# Mutating a minibinder against a Chitinophagaceae RNA-binding protein

The binder covered a β-sheet face of the target, an RNA-binding protein from Chitinophagaceae, along with nearby loops and an extended, basic C-terminal tail.

Target sequence: MRLVIYHLDAVVDQEALAAHFTSYGPVASAEIAQDAFTGLSRGFGYVELGDAEGQRAIEALNGSTWHGHSIVVEEAPEVRVQKGSYKVGNGAVWTPRTRRR

Starting binder, 93 residues in four helices: SEKERLKRELFEFFRREYYRALRRIKREGASPEEARRIMREAYDRVHQKVVEVLDGVEDDEIAEEVYDEFEEKMYRQFHPYETDRVIEYDLSQ

All structures and effects reported here came from computational prediction, not measurement. Each step added mutations to the template, the best design up to that point.

## The sheet and its neighbouring loop

Step 1 combined H47Y (helix 2) and V86L (helix 4). Predicted binding improved, and this variant became the template. Binder Tyr47 hydrogen-bonded to the backbone of target Ala92, which histidine had only grazed. The longer binder Leu86 kept valine's packing against target Tyr6 and Phe44. Either could have supplied the gain.

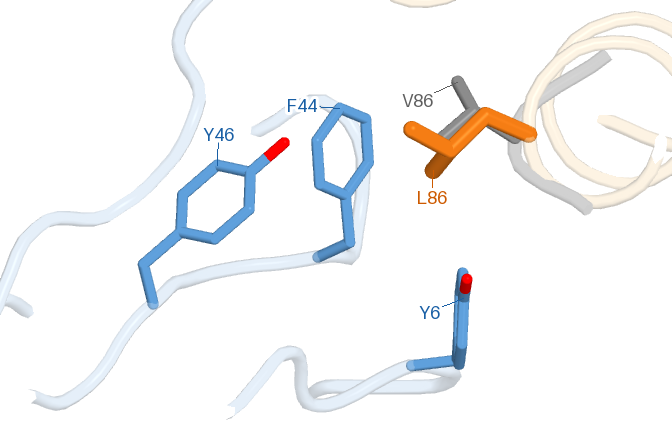
V86L beside target Tyr6, Phe44 and Tyr46, with the old side chain gray, the new one orange and target residues blue. Only one of the repeated predictions is pictured each time, with dashes for its possible hydrogen bonds; the text counts only contacts that most of the models share.

In step 2, F11M (helix 1), Q48K (helix 2) and K73A (helix 3) likely tied with the template on binding and were not kept. Binder Met11 held target Phe37 but lost Ala36. The other two positions had little target contact before or after, consistent with the tie.

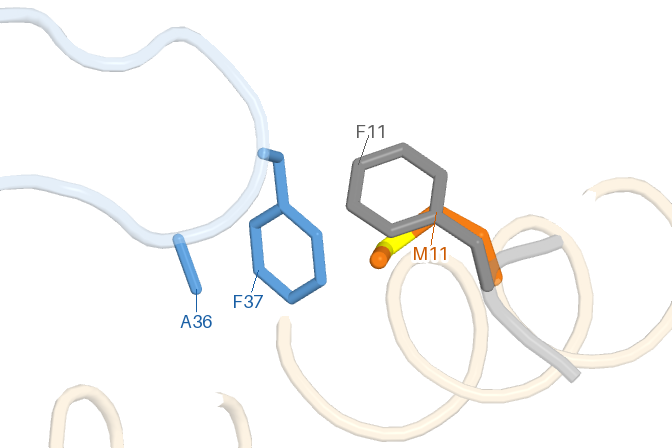
F11M beside target Ala36 and Phe37.

Carrying F14Y (helix 1) and R85Q (helix 4), the step 3 binder was predicted to bind far worse than the template. Binder position 14 still packed against target Phe37. Neutral Gln85, however, gave up arginine's salt bridge to target Glu74 and its packing on Tyr6, the likelier cause.

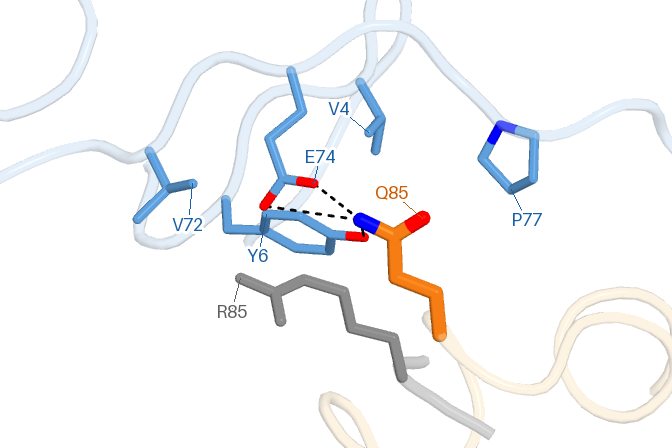
R85Q with target Tyr6, Glu74 and Pro77.

Step 4, with T83D (the loop before helix 4) and Y89F (helix 4), made the binder stickier in the model and became the template. Binder Phe89 preserved the ring's packing against target Tyr6, His7, Gly43 and Phe44, while losing the hydrogen bonds to target backbone. Binder position 83 still only brushed target Pro77. The contacts did not explain the gain.

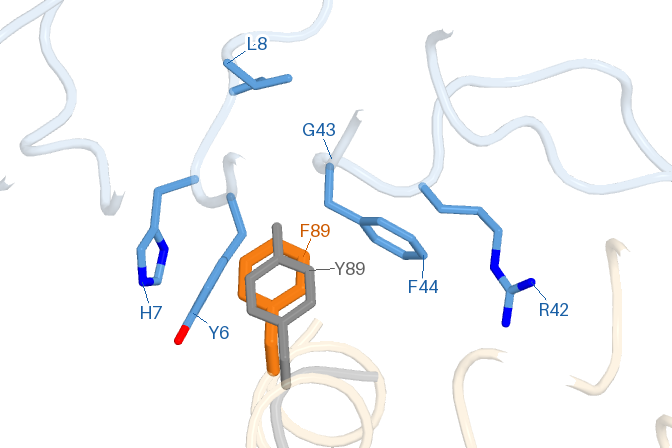
Y89F among target Tyr6, His7, Gly43 and Phe44.

In step 5, M39Y and Y43E (helix 2) with R85W had weaker predicted binding than the template. Binder position 39 stayed out of contact, and Glu43 added a hydrogen bond to its packing on target Tyr86. Binder Trp85 made no lasting contact, again suggesting a cost to losing the salt bridge with target Glu74.

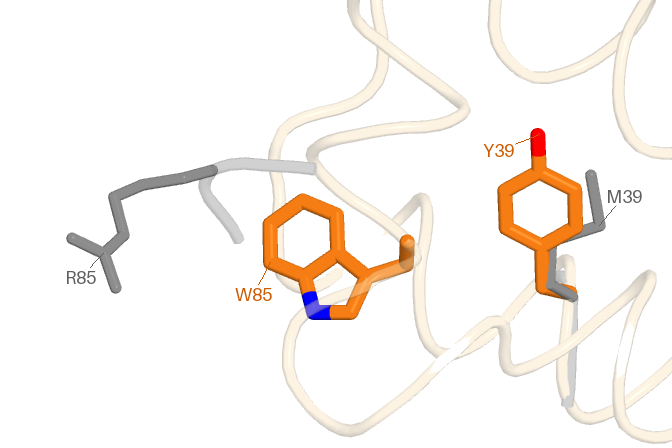
R85W and M39Y, with the old binder overlaid on the new pose and no target residue near enough to draw.

## The tail and the edges of the sheet

Step 6 introduced E61D and H79A in helix 3. Predicted binding was essentially unchanged, and the template stayed. Binder Asp61 gained a salt bridge to target Arg99, while Ala79 lost histidine's hydrogen bond to target Tyr46. These changes may have cancelled, or both may have mattered little.

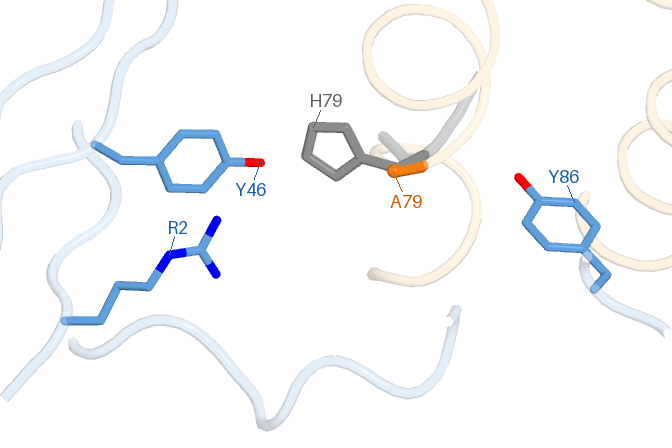
H79A near target Arg2, Tyr46 and Tyr86.

In step 7, F11M with V51E (helix 2) likely lost heavily on binding against the template. Binder Met11 again held only target Phe37. Glu51 still packed on target Trp94, but placed a charge where valine had offered a nonpolar surface. Binder hydrogen bonds to target Asp35 and Tyr46 also disappeared. The earlier tie involving F11M cast suspicion on V51E in this template.

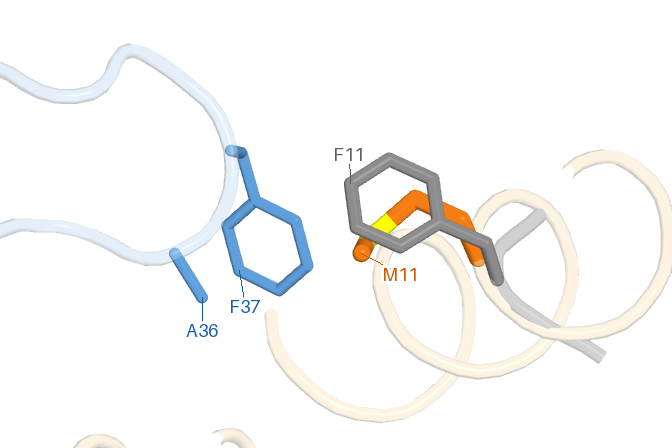
F11M next to target Ala36 and Phe37.

With E58G (the loop after helix 2) and F89D, the step 8 binder was expected to bind much more weakly than the template. Binder position 58 remained at the fringe of target Arg97. Asp89 exchanged the ring's broad packing for a hydrogen bond to target His7, probably a poor trade on this aromatic patch.

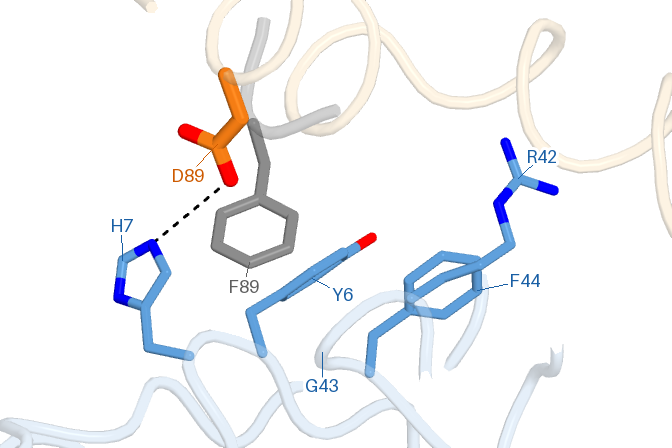
F89D with target Tyr6, His7, Gly43 and Phe44.

Step 9 applied Y47H and L86V, which left the modelled binder less sticky than the template. Binder His47 lost tyrosine's hydrogen bond, here to the backbone of target Trp94, while Val86 still touched target Phe44. This reversal of step 1 supported the original pair without separating its members.

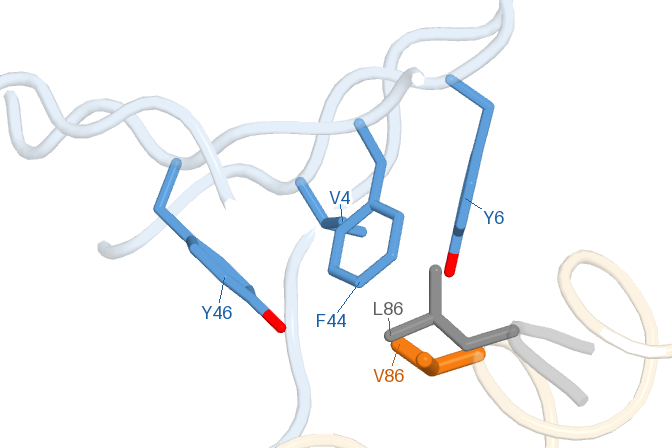
L86V beside target Tyr6, Phe44 and Tyr46.

## Around target Arg42 and Tyr86

In step 10, F11M, Y43R and D90L (helix 4) were predicted to bind better than the template and replaced it. Binder Leu90 traded a salt bridge with target Arg42 for packing against Arg42 and Phe44, plausibly extending the nonpolar contact of helix 4. Binder Met11 kept target Phe37, and Arg43 kept target Tyr86, which binder Tyr47 now also touched. No single mutation could be credited.

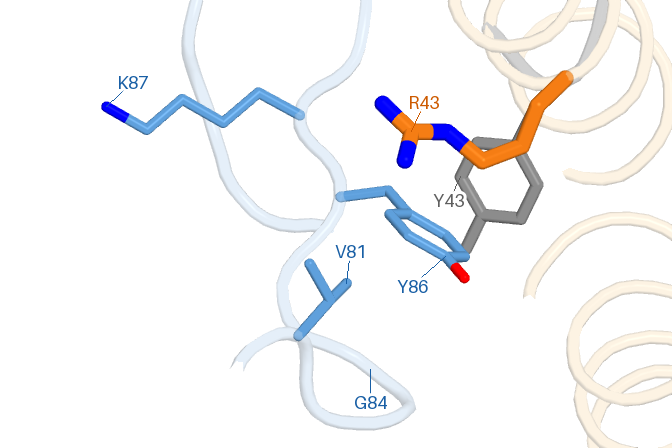
Y43R with target Val81, Gly84, Tyr86 and Lys87.

Step 11 combined Y18W (helix 1), P80D (helix 3) and R85Y. Predicted binding was severely impaired. Binder Trp18 kept target Phe37 but lost the hydrogen bond to Arg42, and Tyr85 contacted target Pro77 instead of Glu74. New bonds from binder Asp80 to target Arg42 and Tyr46 apparently did not compensate, if they helped at all.

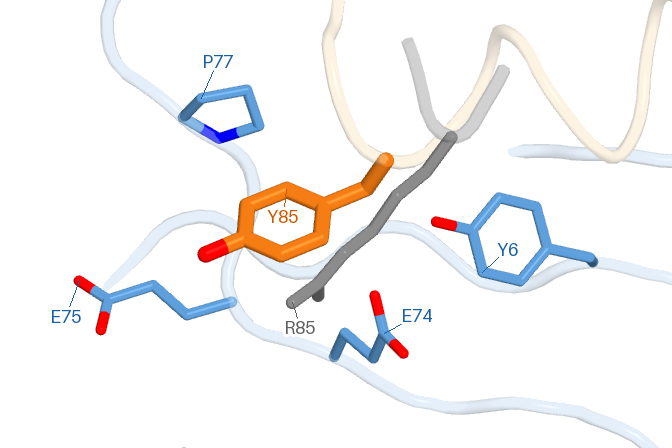
R85Y near target Tyr6, Glu74 and Pro77.

In step 12, Y18A with Q48N likely fell far behind the template on binding. Binder Ala18 still touched target Phe37 but had no hydroxyl for Arg42, and the shorter Asn48 lost a hydrogen bond to the backbone of target Gly89. Together with step 11, this suggested that tyrosine's combination of ring and hydroxyl mattered.

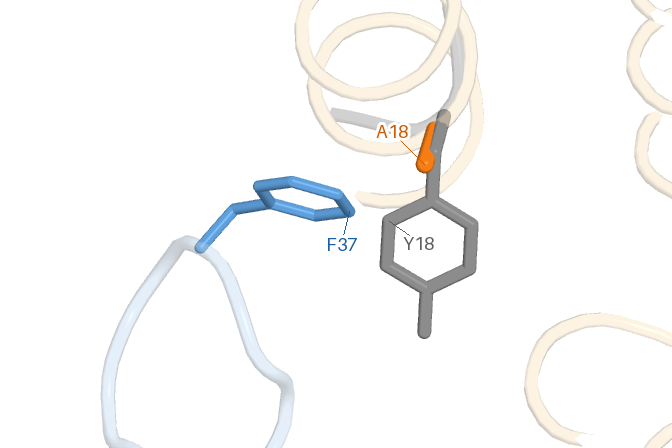
Y18A beside target Phe37, with the old binder overlaid on the new pose.

Bearing R15T (helix 1) and E82D (helix 3), the step 13 binder had lower predicted affinity than the template. Binder Thr15 retained contact with target Phe37, while Asp82 no longer reached target Val81. Both side chains were shorter, so reduced packing was a possible cause.

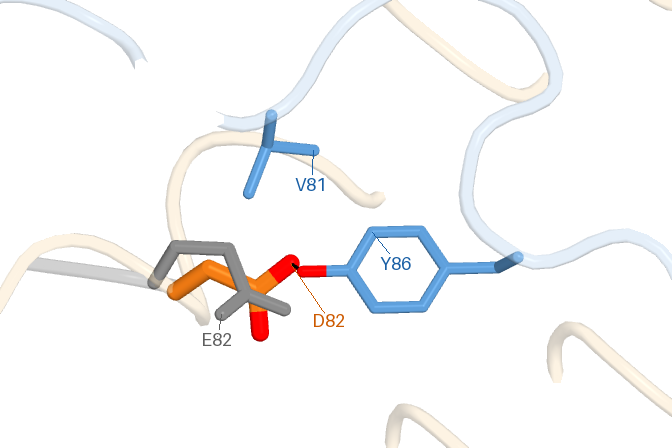
E82D near target Val81 and Tyr86.

## Helices 2 and 3 along the tail

Step 14, with L54P (helix 2) and D68N (helix 3), weakened the binder's modelled hold on the target. Binder Pro54 lost leucine's packing on target Trp94, and proline may also have distorted the helix. Binder Asn68 touched target Lys83 instead of forming a salt bridge with Arg99.

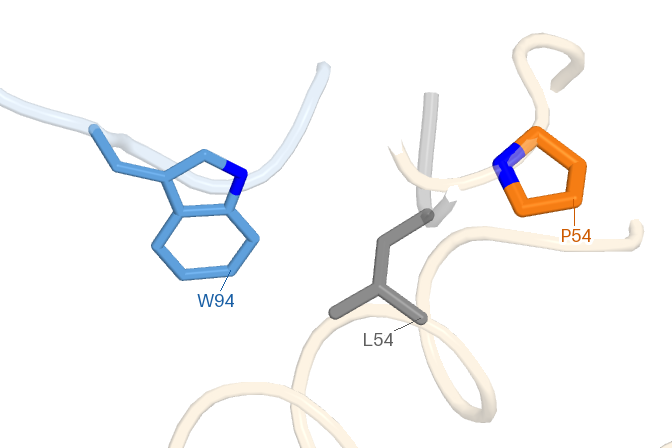
L54P beside target Trp94.

In step 15, R43Q with D68S was predicted to bind about as well as the template, which was retained. Binder Gln43 still packed on target Tyr86, while Ser68 lost the salt bridge to target Arg99. That bridge thus appeared dispensable, pointing toward proline as the problem in step 14.

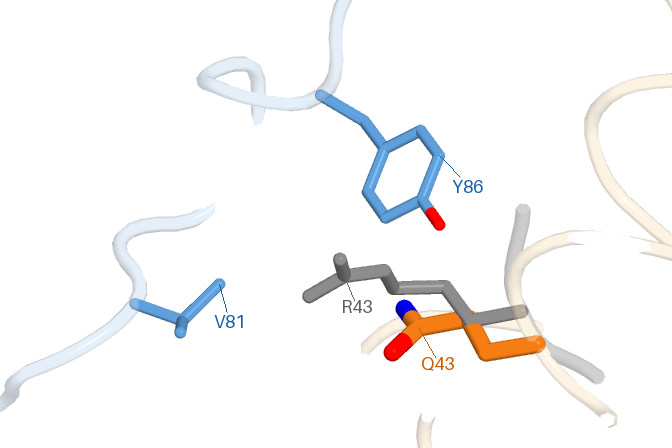
R43Q with target Val81 and Tyr86.

Step 16 paired V51E with Y75V (helix 3). Predicted binding improved, and the variant became the template. Binder Val75 packed on target Val81 as well as Lys83, where tyrosine had engaged only Lys83. Binder Glu51 kept target Trp94 but lost Val88; nearby, binder Val50 gained contact with Trp94 and binder Asp55 bonded to target Arg97. Given step 7, the effect of V51E seemed to depend on the surrounding sequence, or Y75V outweighed it.

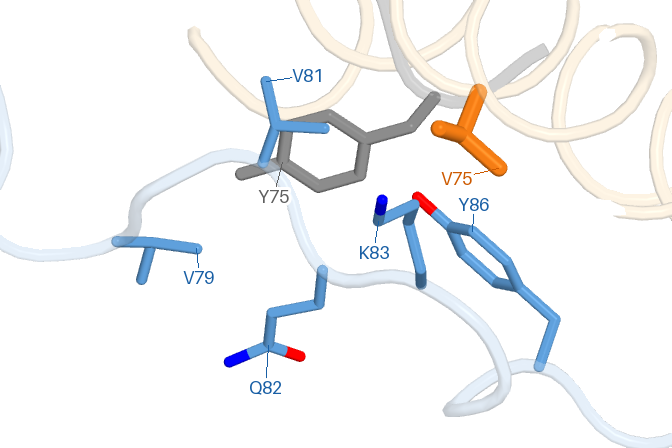
Y75V among target Val79, Val81, Lys83 and Tyr86.

In step 17, E33R (helix 2) with E71S and Y81F (helix 3) likely lost to the template on binding. Binder positions 33 and 81 had little or no target contact either way. Ser71 lost glutamate's packing on target Lys83 and its hydrogen bond to the Gly84 backbone, the most direct explanation.

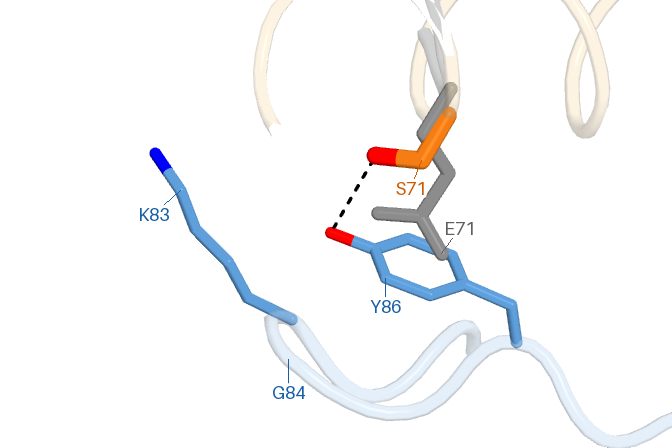
E71S near target Lys83, Gly84 and Tyr86.

## What the target wants from a binder

The best design came from step 16 and was predicted to bind far better than the start, with a confidently modelled interface. It carried F11M, Y43R, H47Y, V51E, Y75V, T83D, V86L, Y89F and D90L.

Final binder: SEKERLKRELMEFFRREYYRALRRIKREGASPEEARRIMREARDRVYQKVEEVLDGVEDDEIAEEVYDEFEEKMVRQFHPYEDDRLIEFLLSQ

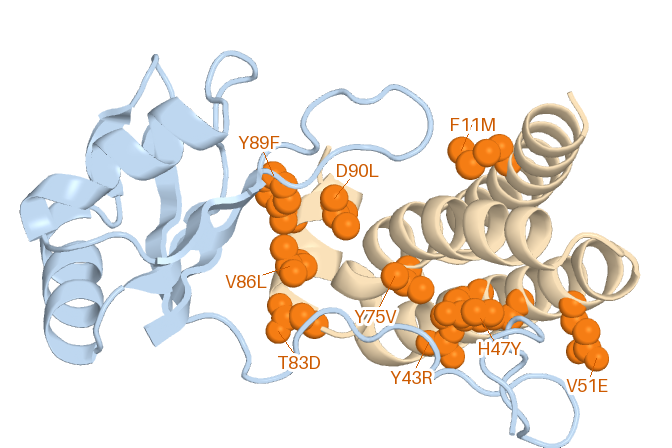
The final complex, with the target pale blue, the binder pale orange and side chains that differ from the start as orange spheres.

On the sheet, the predictions favored nonpolar binder residues Leu86, Phe89 and Leu90 over the patch formed by target Tyr6 and Phe44, with binder Arg85 pairing with target Glu74. At the neighbouring loop, they favored helix 1 packed around target Phe37, with binder Tyr18 also bonding to target Arg42.

Along the tail, the favored arrangement placed binder Tyr47 on target Tyr86, Leu54 on target Trp94, Val75 against target Val81 and Lys83, and the long Glu71 at the backbone of target Gly84. Acidic binder residues faced the tail's arginines, although not every salt bridge seemed necessary. Binder positions 11 and 43 accepted more than one side chain.

The predictions argued against replacing binder Arg85 or Tyr18, putting aspartate at 89 or proline at 54, and shortening Glu71 or possibly Glu82. Because mutations were always tested in groups, these individual preferences remained inferences.